# Side-chain swaps in a minibinder against thymidylate kinase

The target is thymidylate kinase from Candidatus Saccharibacteria.

Target sequence: MKAGRYIVIEGQDGTGKTTQADLLATYLHSRGIDTIHIKEPGGSPVAEAIRGVILDATLPRTPMTNTLLFTANRHELWHAVIRPALKRGTWVICTRNYWSTLAFQGYGEGMDLSIISAITATFTDKQYMSPDFSVVLAFDDIAARQKRIASRGKLAKPDTFESKTTDFQTRVQGGYRQIAKEFEIPLLDASRSIEAIHSDIVGRLEKSQLLASS

Starting binder sequence: MSYFRRLGLSEDEAQRQLEIEVLRSQIDELEERIRQARREHGDDPDDDEIMWPRVQIAVLRAQIARRQQ

In silico complex, binder last:
């Protein structure tokens, strides 16, 4: 029995990760490959309870608490759901993994990236940390960067407290670009049509030779 | 800074109040993004468009609480 493949689609909100994961799962099914799409957080009774705390905006908490909650969710989901599926030959497409925590808690909120990576590796394993196939969906952010620059110029107070907190989404976007570079993950332009992005993902998967060995 | 004399606050107290108001404004923006996403995409409890705004609001609230101590 050949082990399933672990696939990750990452990116900022609004880049269409769920749509692309569903299209990729449909494509893999058409190739006779048993495939499931899994989202973090959530995915088991314990993981759903943890997700409830994560999504409760009324509970003030620090980036470190959020990092620990996401890591607990990953530990549960990886060991109870994903790894067993991979062992039985099911392919797993995850929309988001710990690269989201590097992007949001790390680059966005200033947490130590090595701490995020170390606790993730400790409570998952090497297979989680090294997906078989990954893409990052991102927008070409020229218009958003120009809007941000103009906004800061009109305020005449660059790098003020207001400016730093408004820059959170810019830091997350830059974080995803750095993650893609460091982990050698293709960075795909999410402003293209749904069909163009899907064809790009399929083309890359086909070139990776993963389908030849299934 | 703009209102510290009117409120009778020290400069440090005035700075903390300015920061709280900025944080509250950012929470309001994130809440509007959540409402807009629900209008555009329906009421999907797994909607990725509303996950990170909700997580971020919790962090901003902790930042406000710290400044109120």
């Amino acid at each position: 029995m050949k082990a399933g493949r672990y696939i990750v689609i990452e990116g900022q909100d609004g880049t269409g990760k769920t749509t692309q994961a569903d299209l990729l799962a449909t494509y893999l099914h058409s190739r006779g490959i048993d495939t499931i799409h899994i989202k973090e957080p959530g995915g088991s009774p314990v993981a759903e309870a943890i997700r409830g705390v994560i999504l409760d905006a009324t509970l003030p908490r620090t980036p470190m608490t959020n990092t620990l909650l996401f890591t607990a969710n990953r530990h549960e989901l990886w060991h109870a759901v994903i790894r067993p599926a991979l062992k039985r030959g099911t392919w797993v497409i995850c929309t988001r993994n710990y690269w989201s925590t590097l992007a949001f808690q790390g680059y966005g909120e200033g947490m130590d990236l090595s701490i995020i990576s170390a606790i993730t590796a400790t409570f998952t394993d090497k297979q989680y940390m090294s997906p078989d196939f990954s893409v990052v969906l991102a927008f070409d952010d020229i218009a958003a960067r120009q809007k941000r620059i103009a906004s800061r110029g009109k305020l005449a107070k660059p790098d003020t407290f207001e400016s730093k907190t408004t820059d959170f989404q810019t830091r997350v976007q830059g974080g995803y670009r750095q993650i893609a570079k460091e982990f050698e993950i293709p960075l795909l332009d999410a402003s293209r049509s749904i069909e163009a992005i899907h064809s790009d993902i399929v083309g890359r998967l086909e070139k990776s030779q993963l389908l030849a060995s299934s | 800074m703009s209102y510290f004399r009117r409120l009778g606050l020290s400069e440090d107290e005035a700075q903390r109040q300015l920061e709280i108001e900025v944080l509250r404004s950012q929470i309001d923006e994130l809440e509007e993004r959540i409402r807009q996403a629900r209008r555009e995409h329906g009421d999907d409890p797994d909607d990725d468009e509303i996950m990170w705004p909700r997580v971020q609001i919790a962090v901003l609230r902790a930042q406000i609480a710290r400044r109120q101590q």

Every structure and binding effect described here is computed, not measured.

## Trial 1: E19M, D46E, Q56W

In the starting binder, the first baseline, Glu19 touches target Phe161, Asp46 forms a salt bridge with target Arg51, and Gln56 rests against target Phe168. Together, the swaps severely compromise predicted affinity. The variant cannot be placed reliably on the target, so contacts do not reveal which swap is responsible.

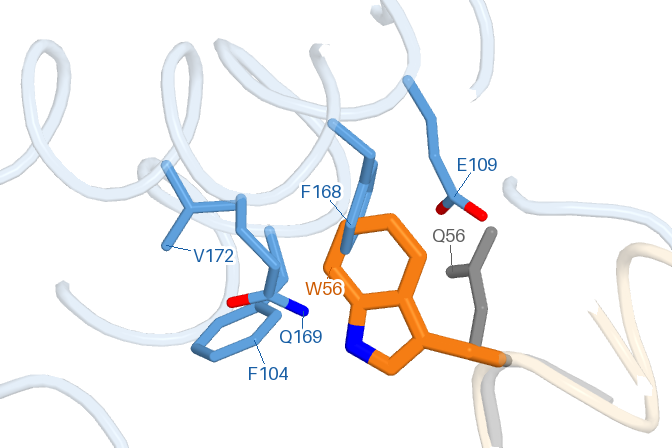
Q56W overlaid on the baseline pose near target Phe104, Glu109 and Phe168, with the old side chain gray, the new one orange and target residues blue. These views use one predicted model apiece and draw its polar contacts as dashes; the text counts only contacts that most of the models share.

## Trial 2: D46W, D48Y, W52M

Binder Asp46 pairs with target Arg51, Asp48 pairs with target Lys17 and Arg96, and Trp52 lies against target Asp13, Phe70, Arg96 and Phe104. In silico, affinity falls far below the baseline. No dependable binding mode emerges, plausibly because salt bridges and a broad aromatic contact disappear together.

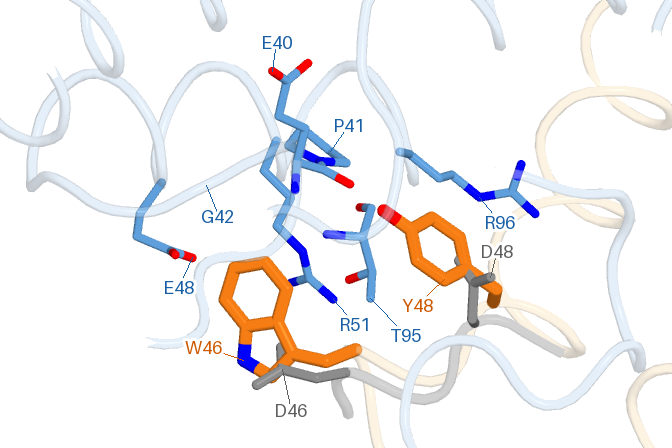
D46W and D48Y overlaid on the baseline pose near target Pro41, Arg51 and Arg96.

## Trial 3: V22D, A65E

Binder Val22 touches target Phe161 and Glu162, while Ala65 has no steady partner. The pair improves predicted binding and enters the baseline.

Asp22 forms a salt bridge with target Lys164, and Glu65 meets target Pro60. The binder shifts: its Glu19 leaves target Phe161, and its Glu29 replaces Gln26 in hydrogen bonding to target Thr165. The new charge pair probably helps, although neither swap is tested alone.

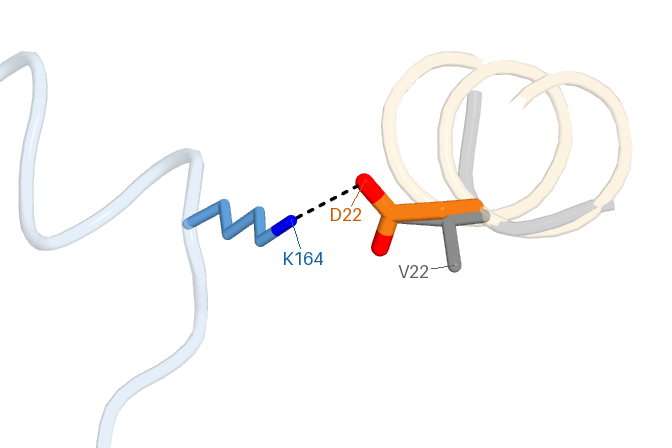
V22D beside target Lys164, with the old binder overlaid on the new pose.

## Trial 4: Q26M, D46A

Binder Gln26 lies against target Lys164 and Thr165, and Asp46 now pairs with target Lys39 and Arg51. These swaps give a sharply reduced predicted affinity. The variant's placement is uncertain, perhaps because alanine offers the two basic target residues no countercharge.

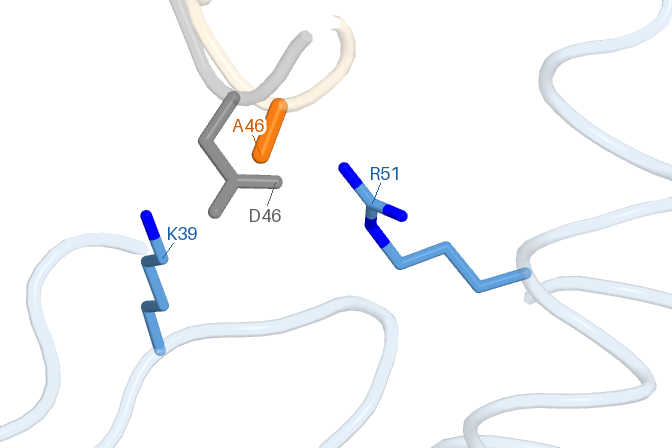
D46A overlaid on the baseline pose near target Lys39 and Arg51.

## Trial 5: D22N, E29N, E40R

Binder Asp22 pairs with target Lys164, Glu29 hydrogen bonds to target Ser163 and Thr165, and Glu40 grazes target Leu155. Computed affinity declines relative to the baseline.

Asn22 keeps only faint contacts, Arg40 has no steady partner, and binder Asn29 and Ser25 meet target Phe161. That packing apparently does not repay the lost salt bridge and hydrogen bonds.

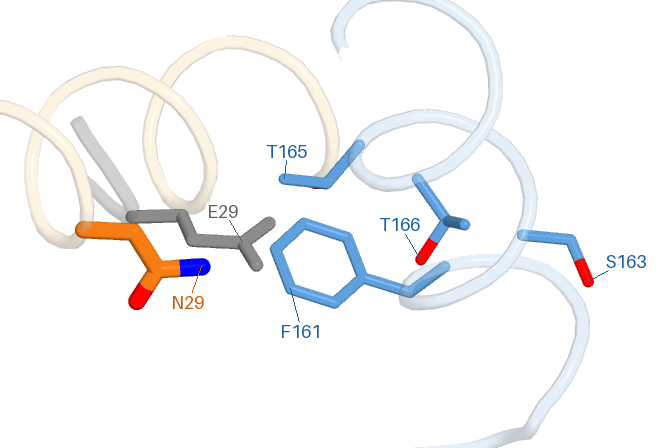
E29N near target Phe161, Ser163 and Thr165.

## Trial 6: D48A, Q56T, A62K

Binder Asp48 bridges target Lys17 and Arg96, close to the like charge of target Asp13. Gln56 touches target Phe168, and Ala62 touches target Pro60 and Arg61. The combination is a major setback for predicted binding, leaving no credible pose. Losing the salt bridges may outweigh any relief of repulsion, and Lys62 may repel target Arg61.

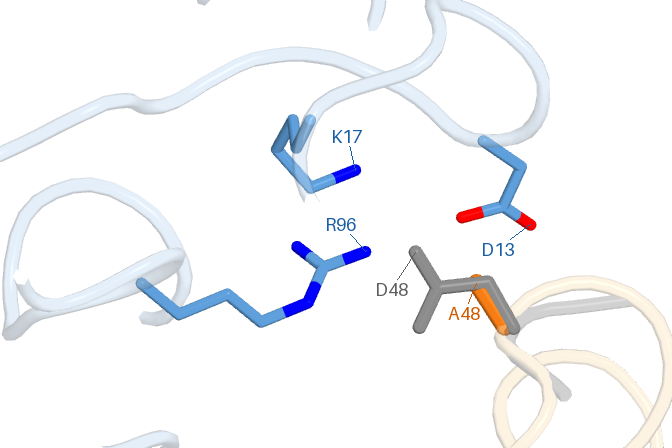
D48A overlaid on the baseline pose near target Asp13, Lys17 and Arg96.

## Trial 7: M51I, A58I, A62W

Binder Met51 contacts target Pro41 and Leu55. Ala58 shares a backbone hydrogen bond with target Arg61, and Ala62 sits against target Pro60 and Arg61. With these swaps, modelled affinity is badly compromised and the pose is unresolved. Enlarging both alanines may prevent the binder's third helix from approaching this target loop.

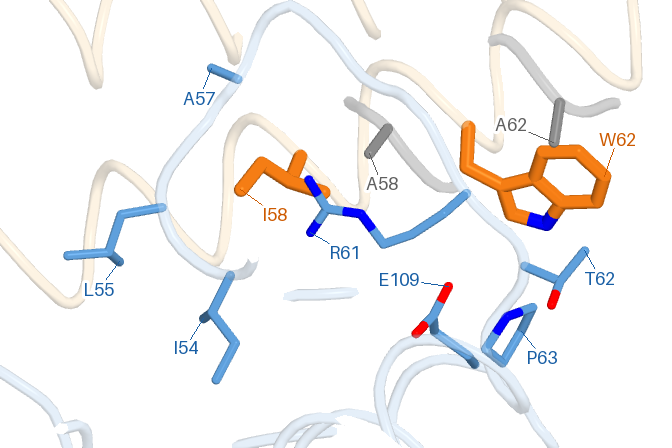
A58I and A62W with target Ala57, Arg61 and Pro63.

## Trial 8: E29D, D48S, V59F

Binder Glu29 hydrogen bonds to target Ser163 and Thr165, Asp48 pairs with target Lys17 and Arg96, and Val59 touches target Pro63 and Glu109. In silico, affinity drops steeply from the baseline, with no reliable placement. The lost charge at position 48 is one possible cause, alongside the shorter reach of Asp29 and the bulk of Phe59.

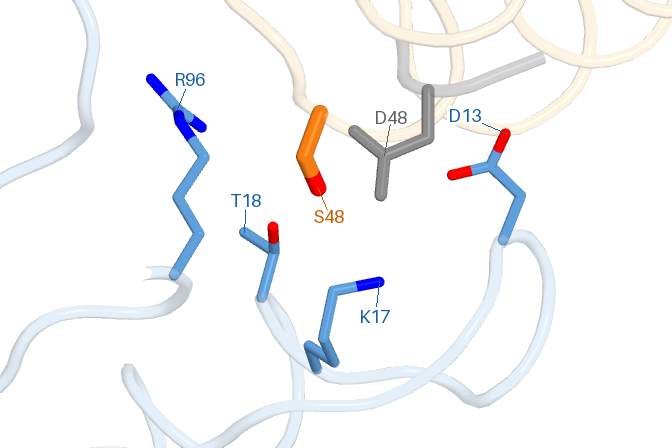
D48S with target Asp13, Lys17 and Arg96.

## Trial 9: M51F, Q56R, A62G

Binder Met51 touches target Pro41 and Leu55, Gln56 touches target Phe168, and Ala62 touches target Pro60 and Arg61. The set is an improvement for predicted binding, and all three swaps carry forward.

Phe51 keeps methionine's partners and adds target Ile54 and Phe70, apparently filling the hydrophobic patch more fully. Arg56 stays against target Phe168 and gains a salt bridge to target Glu109, despite nearby target Arg171. Gly62 makes little contact. Packing and charge pairing may both contribute.

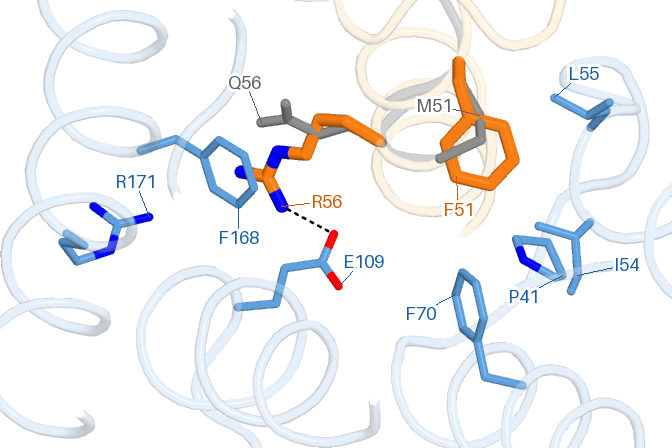
M51F and Q56R with target Ile54, Phe70, Glu109 and Phe168.

## Trial 10: D46Q, D48I, A58F

Binder Asp46 pairs with target Arg51, Asp48 pairs with target Lys17 and Arg96, and Ala58 adjoins target Arg61. Introduced together, the swaps give a much weaker predicted affinity and no trustworthy pose. Neutralizing both acids removes their salt bridges, and Phe58 may crowd the target loop.

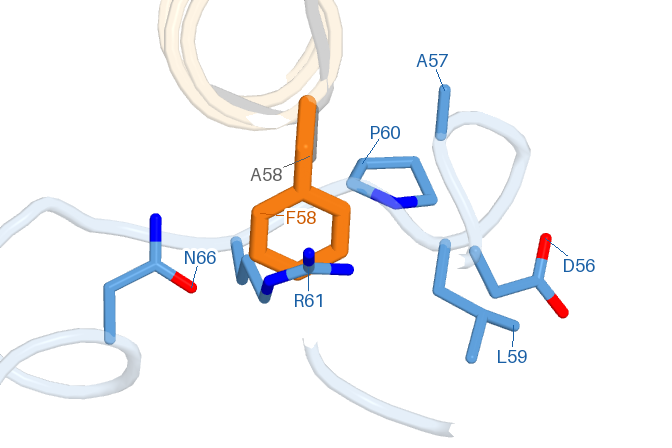
A58F overlaid on the baseline pose near target Ala57, Arg61 and Asn66.

## Trial 11: D46K, A58S

Binder Asp46 pairs with target Arg51, while Ala58 rests against target Arg61. The variant's computed affinity is far below the baseline, and its position is uncertain. Lys46 would put a positive charge beside target Arg51, a likely penalty, though this trial cannot separate the swaps.

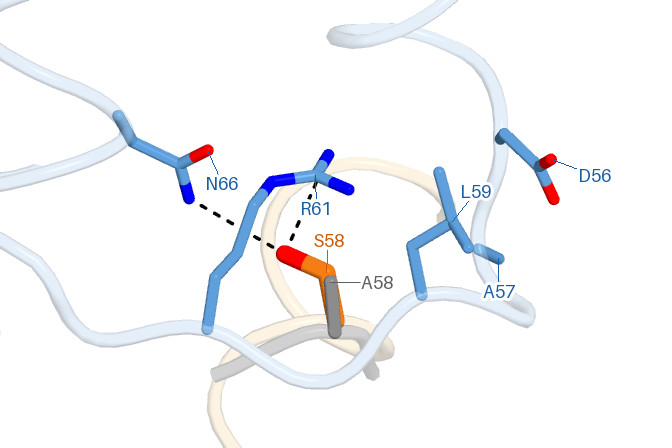
A58S with target Ala57, Arg61 and Asn66.

## Trial 12: D46S, D48E, A58I

Binder Asp46 bridges to target Arg51, Asp48 bridges to target Lys17 and Arg96, and Ala58 contacts target Arg61. These swaps are a large setback for predicted binding, and no convincing complex results. Glu48 preserves the charge, so its extra length, the lost acid at 46 or the branched Ile58 could be responsible.

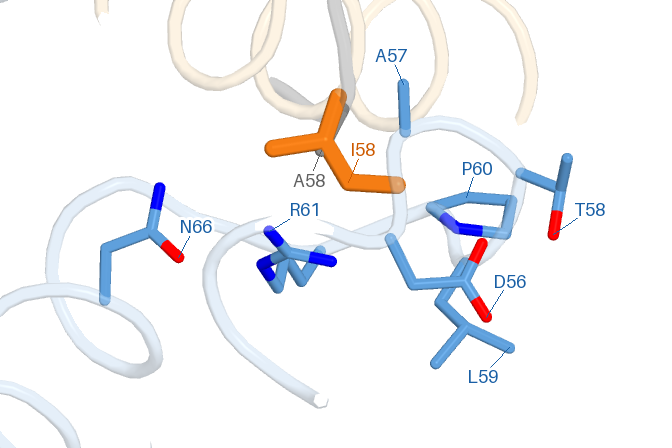
A58I overlaid on the baseline pose near target Ala57, Arg61 and Asn66.

## Trial 13: D22H, A58I, R61H

Binder Asp22 pairs with target Lys164, and Ala58 contacts target Arg61. The binder's own Arg61 hydrogen bonds to the backbone of target Ala57 and touches target Pro60. The swaps leave modelled affinity greatly compromised, without a settled pose. Every Ile58 variant has fared this way, which suggests crowding, although the histidines may also forfeit polar contacts.

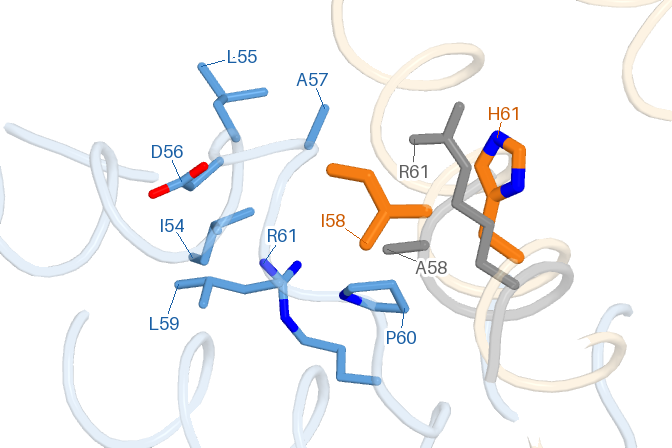
A58I and R61H with target Ala57, Pro60 and Arg61.

## Trial 14: R38Q, R54L, A58S

Binder Arg38 has no steady target contact, Arg54 hydrogen bonds to the backbone of target Leu55, and Ala58 contacts target Arg61. In silico, affinity improves over the baseline, and this variant replaces it.

Ser58 keeps the backbone bond and adds hydrogen bonds to target Arg61 and Asn66. Leu54 trades target Leu55 for target Ala57, against which binder Arg61 now also rests. Gln38 remains unengaged. A small hydroxyl appears to suit position 58, which points to D46K as the liability in trial 11.

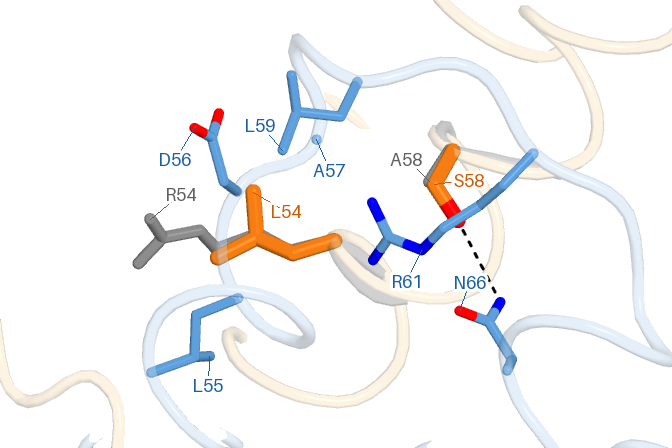
A58S and R54L with target Leu55, Ala57, Arg61 and Asn66.

## Trial 15: E29R, F51Y, S58T

Binder Glu29 hydrogen bonds to target Thr165, Phe51 covers the target's hydrophobic patch, and Ser58 bonds to target Arg61 and Asn66. The combination is a severe setback for predicted binding.

Arg29 leaves target Thr165 for Phe161, Tyr51 loses target Pro41 and Ile54, and Thr58 loses the side-chain bond to target Arg61. Binder Leu54 and Arg61 also stop packing against target Ala57. Even an added hydroxyl or methyl may disturb these close fits, though the charge reversal could matter as much.

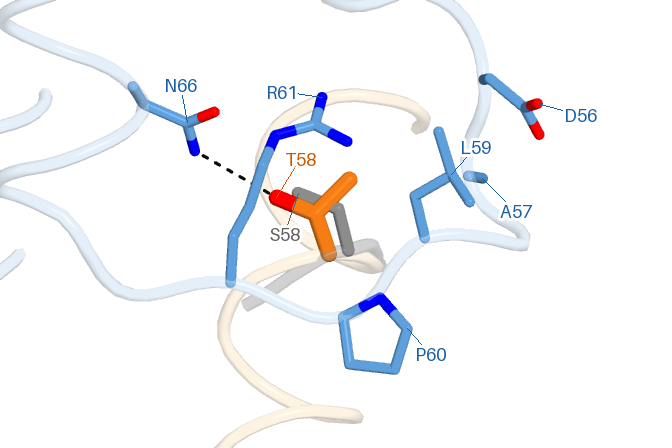
S58T with target Ala57, Arg61 and Asn66.

## Trial 16: R56E, S58A

Binder Arg56 pairs with target Glu109, and Ser58 hydrogen bonds to target Arg61 and Asn66. Together, the swaps give a lower predicted affinity. Glu56 retains only target Phe168, and Ala58 keeps the backbone bond but lacks the hydroxyl's bonds. With much of the packing preserved, the missing polar contacts are the likely cause.

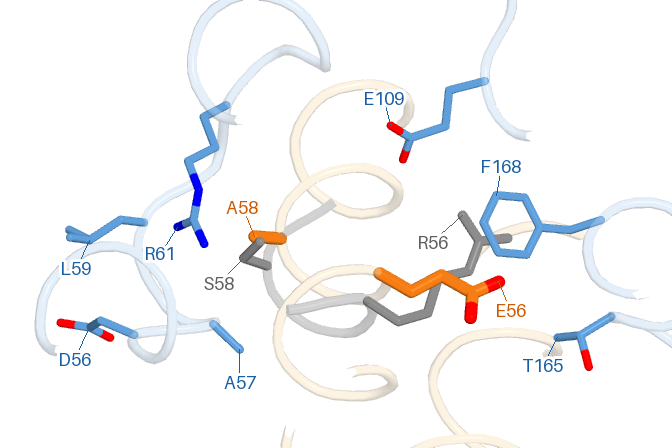
S58A and R56E with target Arg61, Asn66, Glu109 and Phe168.

## Trial 17: L54R, R56Q, S58G

Binder Leu54 touches target Ala57, Arg56 engages target Glu109 and Phe168, and Ser58 bonds to target Arg61 and Asn66. Computed affinity declines relative to the baseline. Arg54 regains target Leu55, but Gln56 loses target Glu109 and Gly58 keeps only the backbone bond. This again suggests that the salt bridge, the hydroxyl or both matter.

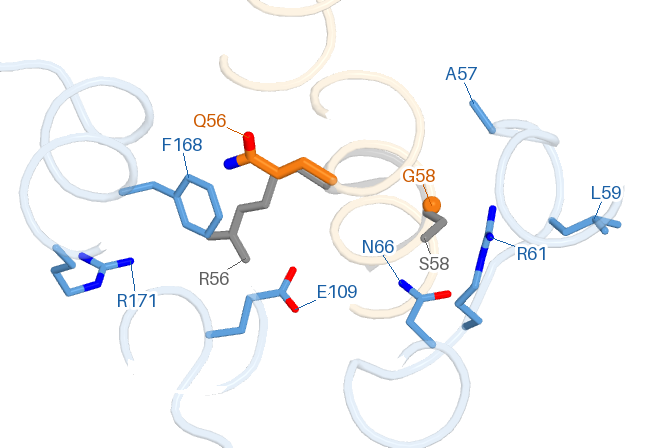
S58G and R56Q with target Arg61, Asn66, Glu109 and Phe168.

## The design carrying V22D, R38Q, M51F, R54L, Q56R, A58S, A62G and A65E

The best design accumulates the swaps of trials 3, 9 and 14. Its predicted binding is far better than the starting binder's, and its interface is modelled with confidence.

Final sequence: MSYFRRLGLSEDEAQRQLEIEDLRSQIDELEERIRQAQREHGDDPDDDEIFWPLVRISVLRGQIERRQQ

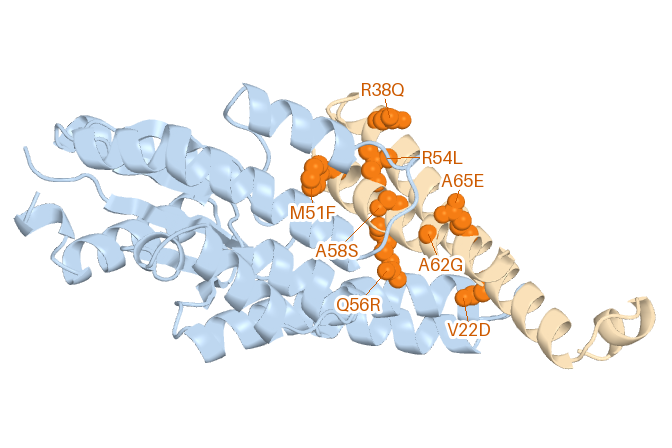
The final complex, with the target pale blue, the binder pale orange and side chains that differ from the start as orange spheres.

## What the predictions favor

The predictions favor acids facing the target's basic residues: binder Asp22 at target Lys164, Asp46 at target Arg51, and Asp48 at target Lys17 and Arg96. Every variant altering Asp46 or Asp48 fares far worse, even with glutamate, although other swaps always accompany the change.

On the binder's third helix, they favor aromatic Phe51 and Trp52 around target Phe70, flanked by nonpolar Leu54, Val55 and Val59. They also favor a long basic side chain at 56 for target Glu109, and serine at 58 for target Arg61 and Asn66. On the second helix, Glu29 supplies a hydrogen bond to target Thr165.

As far as combined swaps can show, the changes to avoid are removing the interface acids, adding bulk at binder positions 58 or 62, placing a hydroxyl on the ring at 51, and giving up the positive charge at 56.